Target, phosphocarrier protein HPr: MKSFDYVIKDPVGMHARPAAVLAKLVKESMTDVIITANGKSVDASQLMLVMGMGIKMGTKINVTIEGAKEEEAEEKLKEFFESRL

Starting nanobody (VHH): QVQLVESGGGSVQAGGSLRLSCVASGDTVLIYAMGWFRQAPGKEREGVAALNDEGTSIYYADSVKGRFTVSLDNAKNTVYLQMNSLKPEDTALYYCAATFDYRAELDDPESYKYWGQGTQVTVSA

Modelled complex:
Amino acid sequence: MKSFDYVIKDPVGMHARPAAVLAKLVKESMTDVIITANGKSVDASQLMLVMGMGIKMGTKINVTIEGAKEEEAEEKLKEFFESRL
Amino acid sequence: QVQLVESGGGSVQAGGSLRLSCVASGDTVLIYAMGWFRQAPGKEREGVAALNDEGTSIYYADSVKGRFTVSLDNAKNTVYLQMNSLKPEDTALYYCAATFDYRAELDDPESYKYWGQGTQVTVSA
């Protein structure tokens, strides 16, 4: 299991496009990814659930990753957050 | 890591058309924007056309507006440049570029991390 924290920098927050990219990245990774924010935890592959979390600029999130390729998935997820959010 | 491979360059007479293609491979889900740049001998590399992965930000150089169209096929990870009404001044080496960063300035080559090797476009009078 891999885990990391991230503080959202995008002024718009987790809007539809980055949420869709996140869901696709998670599905392609073949790992179980949970995002936790604002007292909620959701499967990060589920676009509409992620959109409902109220993630905005300055929100601290936690990402947990579990699966055979969890190290590779962690690298790509960190890159995604740093470049898109 | 992303690899970019351009195709579709060649020689045409003024008034002609060409269609450039650029196929991305590797970490393509992370690509935020792709675009086309060009460099003529003795000149600086300049932005030609670019767009983000939503189509909500699109850039065209003033010199190509109305003649060139950039488009993206996300399913094929391919960006296209349709070049119509070509002029001798469009002669250049055309590069495909990609960036992961949503803060990128679409017209600025310094905003792009990944580059193709270029494809030559030559337009005869």

The site comprised helical HPr residues, including Arg17, Lys24, Leu25, Lys76, Glu79, Phe80, Ser83 and Arg84, and an adjacent loop bearing Asp10. The nanobody's CDR1 lay against Leu25 and Phe80, CDR2 faced Arg17, and CDR3 ran along Ser83. All structures and mutational effects were computed by structure prediction, and none was measured.

Numbering is sequential along each chain, not by an antibody scheme. Mutations are always in the nanobody. Each variant was built on and compared with the reference, the best design up to that point.

Variant 1 combined Asp27→Arg in CDR1 with Phe100→Met and Arg103→Leu in CDR3. Asp27 had formed a salt bridge with HPr Lys76, Phe100 had rested on Glu79, and Arg103 had hydrogen-bonded to the Glu82 backbone. Predicted affinity fell sharply, and no reliable pose emerged. Placing a positive charge opposite Lys76 may have contributed, but the mutations could not be separated.

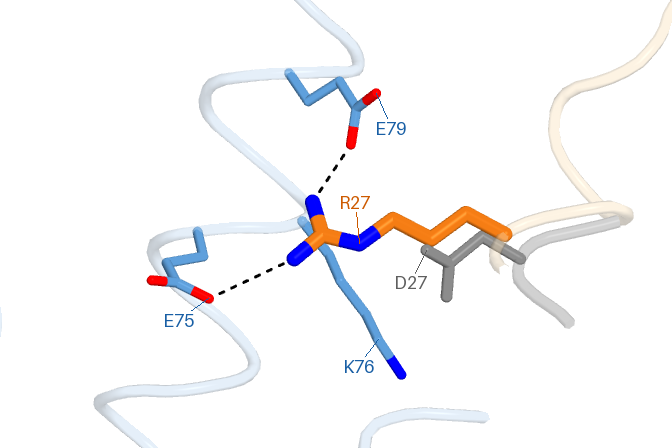
Asp27→Arg near HPr Glu75, Lys76 and Glu79, with the old side chain gray, the new one orange and target residues blue. In every panel, a dashed line is a polar contact in that particular model; the text goes by what most predictions agree on, which may be fewer bonds.

Variant 2 carried only Arg103→Tyr, replacing the hydrogen-bond donor to the HPr Glu82 backbone. The modelled interaction became much weaker. The complex could not be placed with confidence, suggesting that tyrosine could not stand in for arginine in this version of the loop.

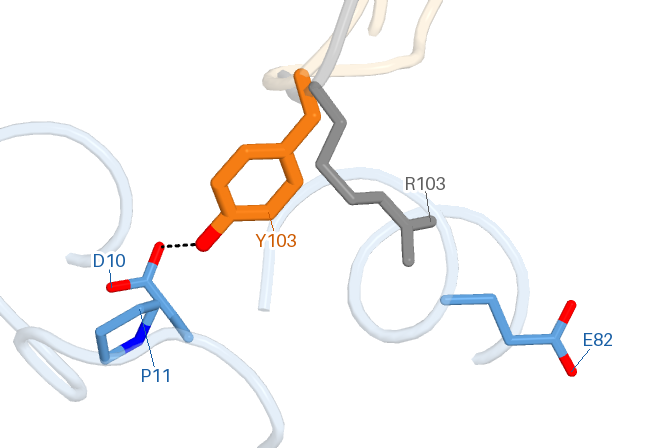
Arg103→Tyr near HPr Asp10, Pro11 and Glu82.

In variant 3, Asp101→Ser altered a CDR3 residue that only grazed HPr Ser83. It was predicted to bind far more weakly, with no dependable pose. So marginal a contact did not explain the loss.

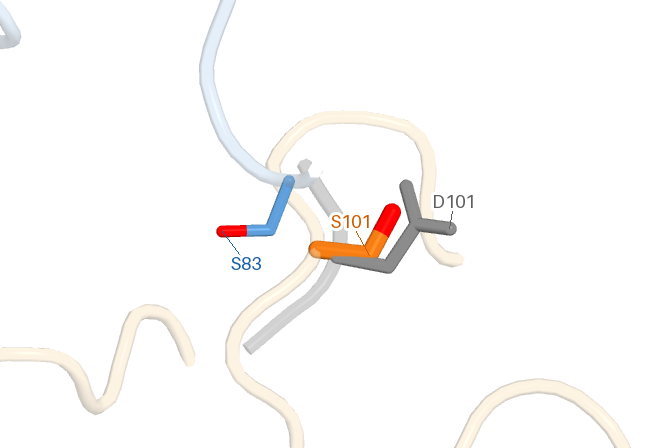
Asp101→Ser beside HPr Ser83.

Variant 4 introduced Val29→Phe, Glu54→Tyr and Asp101→Lys. Val29 had packed against HPr Lys24 and Leu25, Glu54 had lain against Arg17, and Asp101 had skimmed Ser83. Predicted affinity dropped steeply, and the binding mode was uncertain. Added bulk or the loss of negative charge near a basic surface could have been responsible.

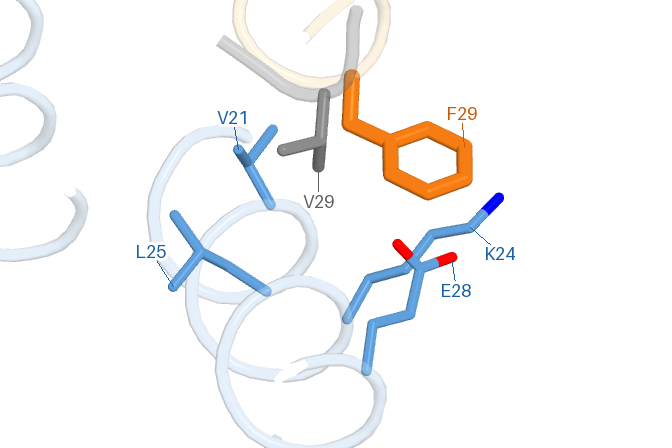
Val29→Phe near HPr Val21, Lys24, Leu25 and Glu28.

Variant 5 combined Val29→Leu, Tyr102→Ser and Arg103→Tyr. Val29 had contacted HPr Lys24 and Leu25, and Arg103 the Glu82 backbone. Tyr102 had packed on Asp10, Ser83 and Arg84, with a main-chain hydrogen bond to Ser83. The modelled interaction grew stronger, and this variant became the reference.

Leu29 additionally reached HPr Glu28, and the nanobody's Leu30 gained contact with Leu25. Ser102 kept the main-chain bond and the Arg84 contact, and added a side-chain hydrogen bond to the Ser83 backbone. Tyr103 packed on Lys9 and bonded to its backbone. Since Arg103→Tyr alone had been harmful, a smaller residue at 102 may have made room for the ring, although Leu29 could also have contributed.

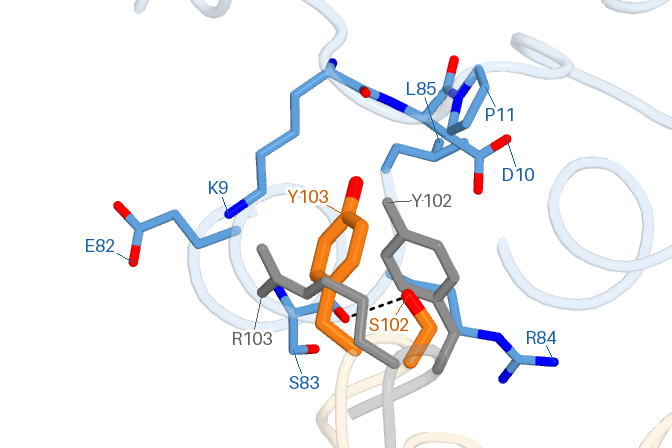
Tyr102→Ser and Arg103→Tyr near HPr Lys9, Asp10, Ser83 and Arg84.

Variant 6 carried Asn52→Asp at a CDR2 position with no persistent target contact. Predicted affinity rose, and the mutation was kept. Asp52 formed a salt bridge with HPr Arg17, as did the nanobody's Glu54, while Tyr103 gained hydrogen bonds to Asp10 and the Arg84 backbone. Aspartate has nearly the shape of asparagine, so the benefit probably came from its charge complementing Arg17.

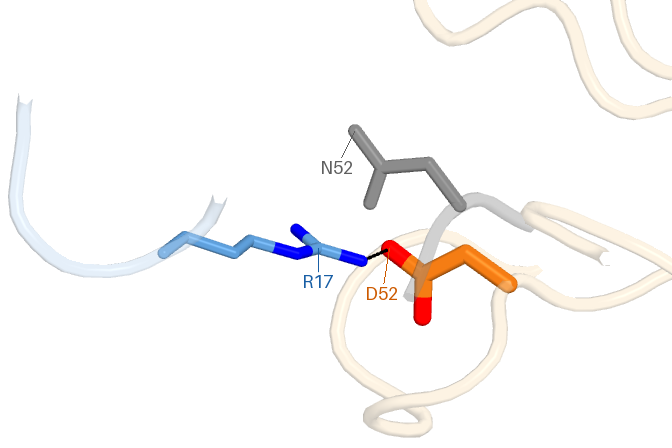
Asn52→Asp beside HPr Arg17.

In variant 7, Leu29→Gly removed the side chain lying across HPr Lys24, Leu25 and Glu28. The nanobody was predicted to bind more weakly. Gly29 only brushed Val21 and Leu25, and new packing of Leu30 on HPr Glu79 apparently did not make up for the lost nonpolar surface.

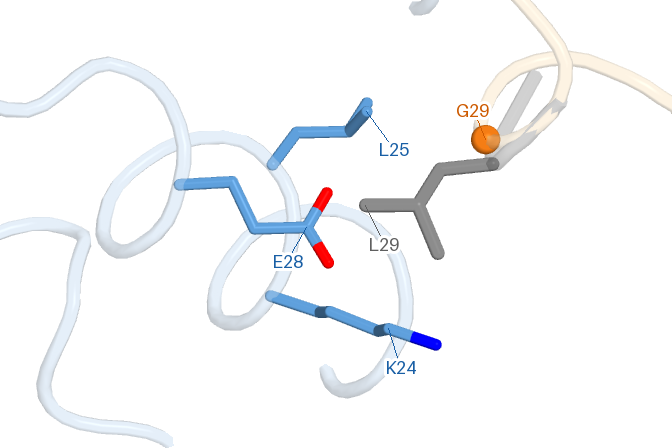
Leu29→Gly near HPr Lys24, Leu25 and Glu28.

Variant 8, Leu29→Phe, placed a ring on the same Lys24, Leu25 and Glu28 patch. The modelled interaction weakened greatly. Phe29 touched the same residues, but elsewhere Leu30 lost HPr Leu25, and Asp53 and Ser102 lost their contacts with HPr Arg84. Although Leu30 gained a backbone hydrogen bond to Arg84, the bulkier side chain seemed to have shifted the nanobody unfavorably.

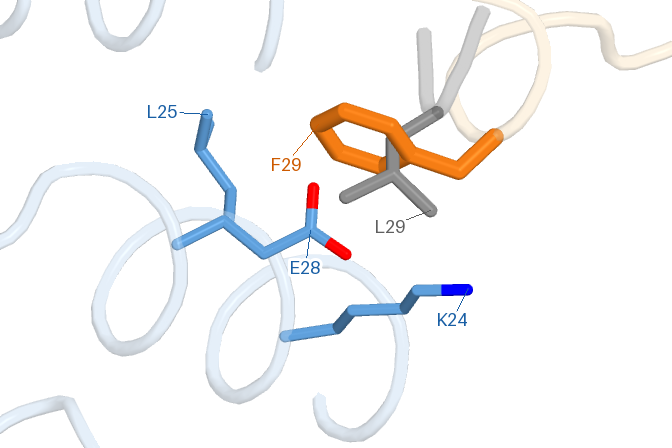
Leu29→Phe near HPr Lys24, Leu25 and Glu28.

Variant 9 applied Asp101→Ser to the current reference, where Asp101 still made only glancing contact with HPr Ser83. Predicted affinity increased, and this variant became the reference. Ser101 was just as peripheral, and the salt bridge from Asp53 to HPr Arg84 disappeared, so contacts did not account for the gain. The contrast with variant 3 suggested a dependence on the intervening mutations, perhaps those at neighboring positions 102 and 103.

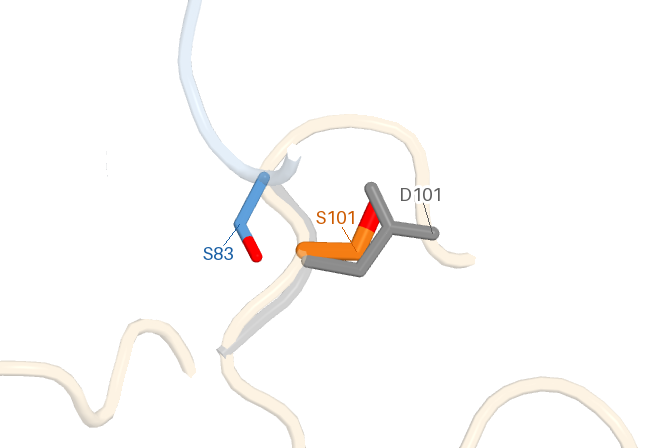
Asp101→Ser next to HPr Ser83.

Variant 10 combined Leu29→Phe, Asp52→Thr and Tyr103→Phe. Leu29 had covered HPr Lys24, Leu25 and Glu28, and Asp52 had paired with Arg17. Tyr103 had packed on Lys9, Ser83 and Arg84 and hydrogen-bonded to Asp10 and the Arg84 backbone. Much weaker binding was predicted.

Thr52 made no lasting contact, and Phe103 packed broadly but lacked the hydroxyl's bonds. Phe29 extended to HPr Val21, while Leu30 lost Leu25 and Phe80. A new salt bridge from the nanobody's Lys113 to Glu79 evidently did not compensate. Leu29→Phe had been damaging alone, so the cost of the other mutations remained unknown.

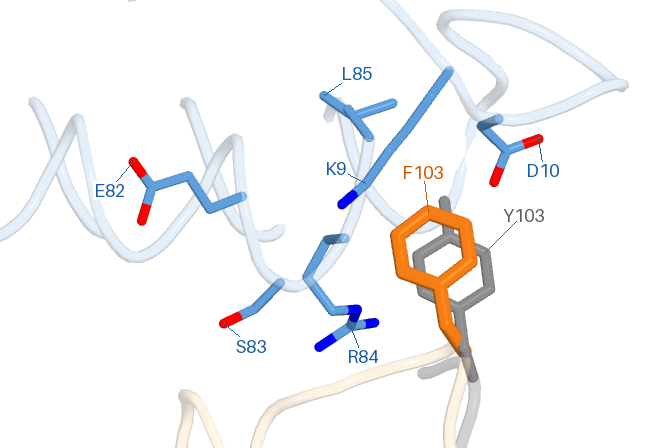
Tyr103→Phe near HPr Lys9, Asp10, Ser83, Arg84 and Leu85.

Variant 11 contained Leu30→Phe, Glu54→Pro and Thr56→Ser. Leu30 had sat against HPr Leu25, Glu79 and Phe80, Glu54 had formed a salt bridge with Arg17, and Thr56 had barely reached that arginine. Predicted affinity fell markedly, and no trustworthy pose was obtained. Crowding at position 30, or a proline that removed a charge and constrained CDR2, were plausible causes.

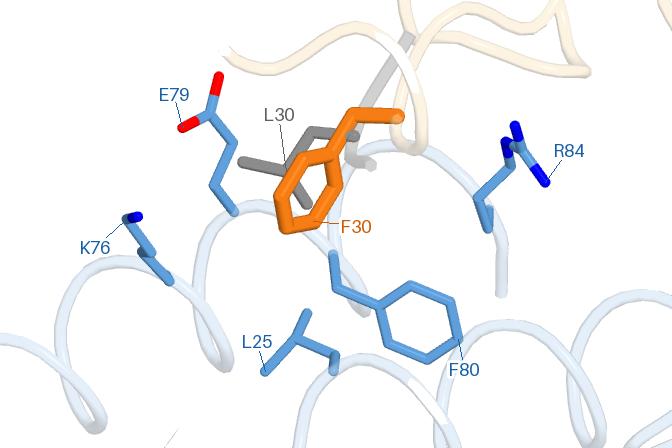
Leu30→Phe near HPr Leu25, Glu79, Phe80 and Arg84.

In variant 12, Ser102→Leu replaced a residue bonded to the HPr Ser83 backbone through both main chain and side chain. The modelled interaction was far weaker, with the pose unresolved. Leucine could not supply the side-chain hydrogen bond and may also have crowded its neighbor Tyr103.

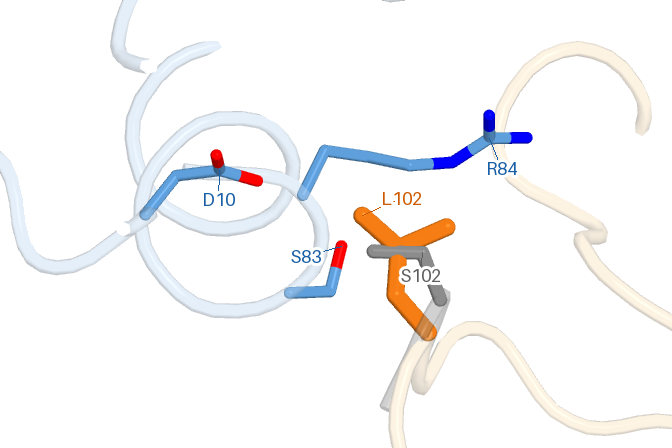
Ser102→Leu near HPr Asp10, Ser83 and Arg84.

Variant 13 carried Tyr32→Ile in CDR1, where the ring had packed against HPr Arg17 and Arg84. Predicted affinity declined steeply, and the nanobody had no well-defined placement. A flat aromatic ring packs well against arginine, and the shorter, branched isoleucine probably could not reproduce this.

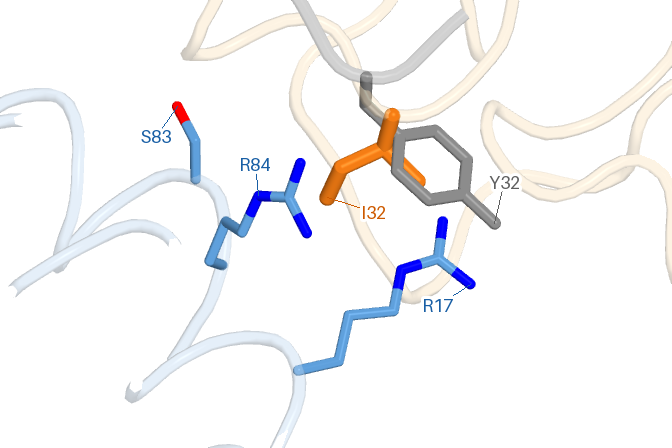
Tyr32→Ile near HPr Arg17, Ser83 and Arg84.

Variant 14, Leu29→Ser, put a small polar residue where leucine had contacted HPr Lys24, Leu25 and Glu28. It was predicted to bind more weakly. Ser29 hydrogen-bonded to Glu28, and the nanobody's Ile31 and Phe100 gained backbone hydrogen bonds to Arg84. As with glycine, the lost packing appeared to outweigh the new contacts.

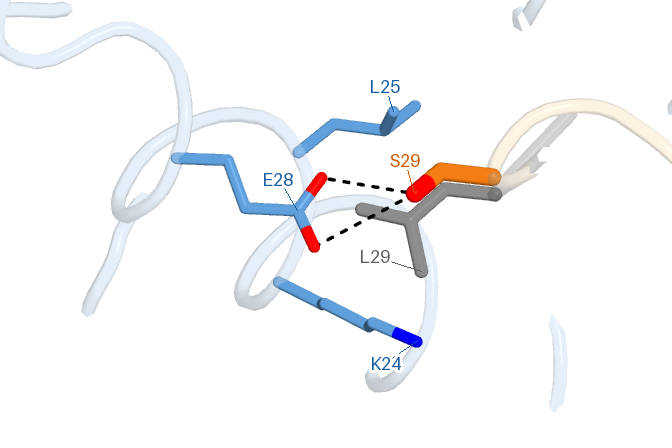
Leu29→Ser near HPr Lys24, Leu25 and Glu28.

In variant 15, Tyr32→Ser removed the ring that met HPr Arg17 and Arg84. The modelled interaction weakened substantially. Ser32 retained contact with Arg84 but not Arg17, and Arg84 gained a backbone hydrogen bond from Ile31 and a salt bridge with Asp53. Together with the isoleucine result, this suggested a need for a large, flat side chain spanning both arginines.

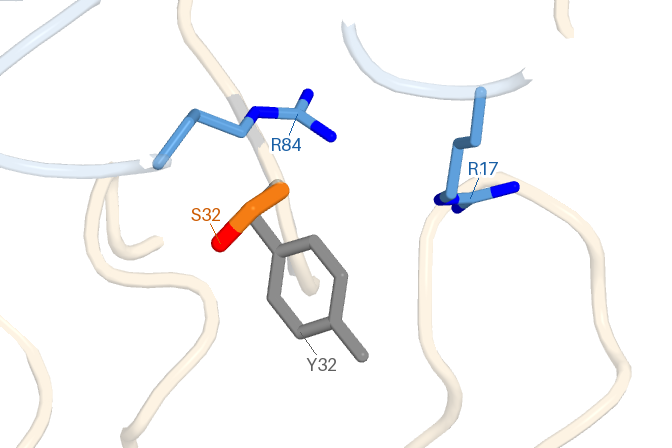
Tyr32→Ser near HPr Arg17 and Arg84.

Variant 16 combined Leu30→Ile, Tyr32→Val and Asp52→Ile. Leu30 had packed on HPr Leu25, Glu79 and Phe80, Tyr32 on Arg17 and Arg84, and Asp52 had paired with Arg17. Predicted affinity fell greatly, leaving no credible pose. Losing both a ring and a charge beside Arg17 was a likely cause, though no mutation was isolated.

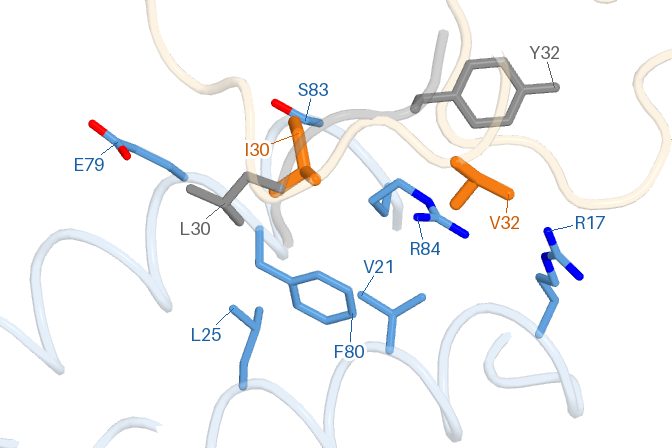
Leu30→Ile and Tyr32→Val near HPr Arg17, Leu25, Glu79, Phe80 and Arg84.

The best design overall was variant 9, carrying Val29→Leu, Asn52→Asp, Asp101→Ser, Tyr102→Ser and Arg103→Tyr. Its interface was modelled with confidence, and it was predicted to bind far more tightly than the starting nanobody.

Final sequence: QVQLVESGGGSVQAGGSLRLSCVASGDTLLIYAMGWFRQAPGKEREGVAALDDEGTSIYYADSVKGRFTVSLDNAKNTVYLQMNSLKPEDTALYYCAATFSSYAELDDPESYKYWGQGTQVTVSA

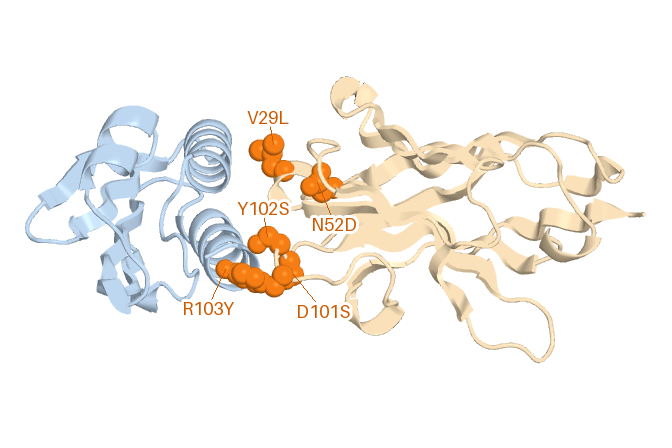
The final complex, with HPr pale blue, the nanobody pale orange and side chains differing from the start as orange spheres.

Overall, the predictions favored a nanobody that met HPr Arg17 with acidic side chains at 52, 53 and 54 and spanned Arg17 and Arg84 with the ring of Tyr32. The Lys24, Leu25 and Glu28 patch preferred a medium-sized aliphatic residue at 29, where leucine outperformed glycine, serine and phenylalanine. In CDR3, they favored Ser102 bonded to the Ser83 backbone and Tyr103 reaching Asp10 and Arg84. Tyr103 and Ser101 each lowered predicted affinity when introduced alone into the starting sequence, so neither should be transferred without its context.

Asp27 opposite HPr Lys76, Leu30 against Leu25 and Phe80, and Phe100 on Glu79 completed the interface, but these were mutated only in combinations, leaving their individual requirements less certain. The predictions argued most clearly against removing the ring at 32, placing leucine at 102, and either stripping the side chain at 29 or enlarging it to phenylalanine.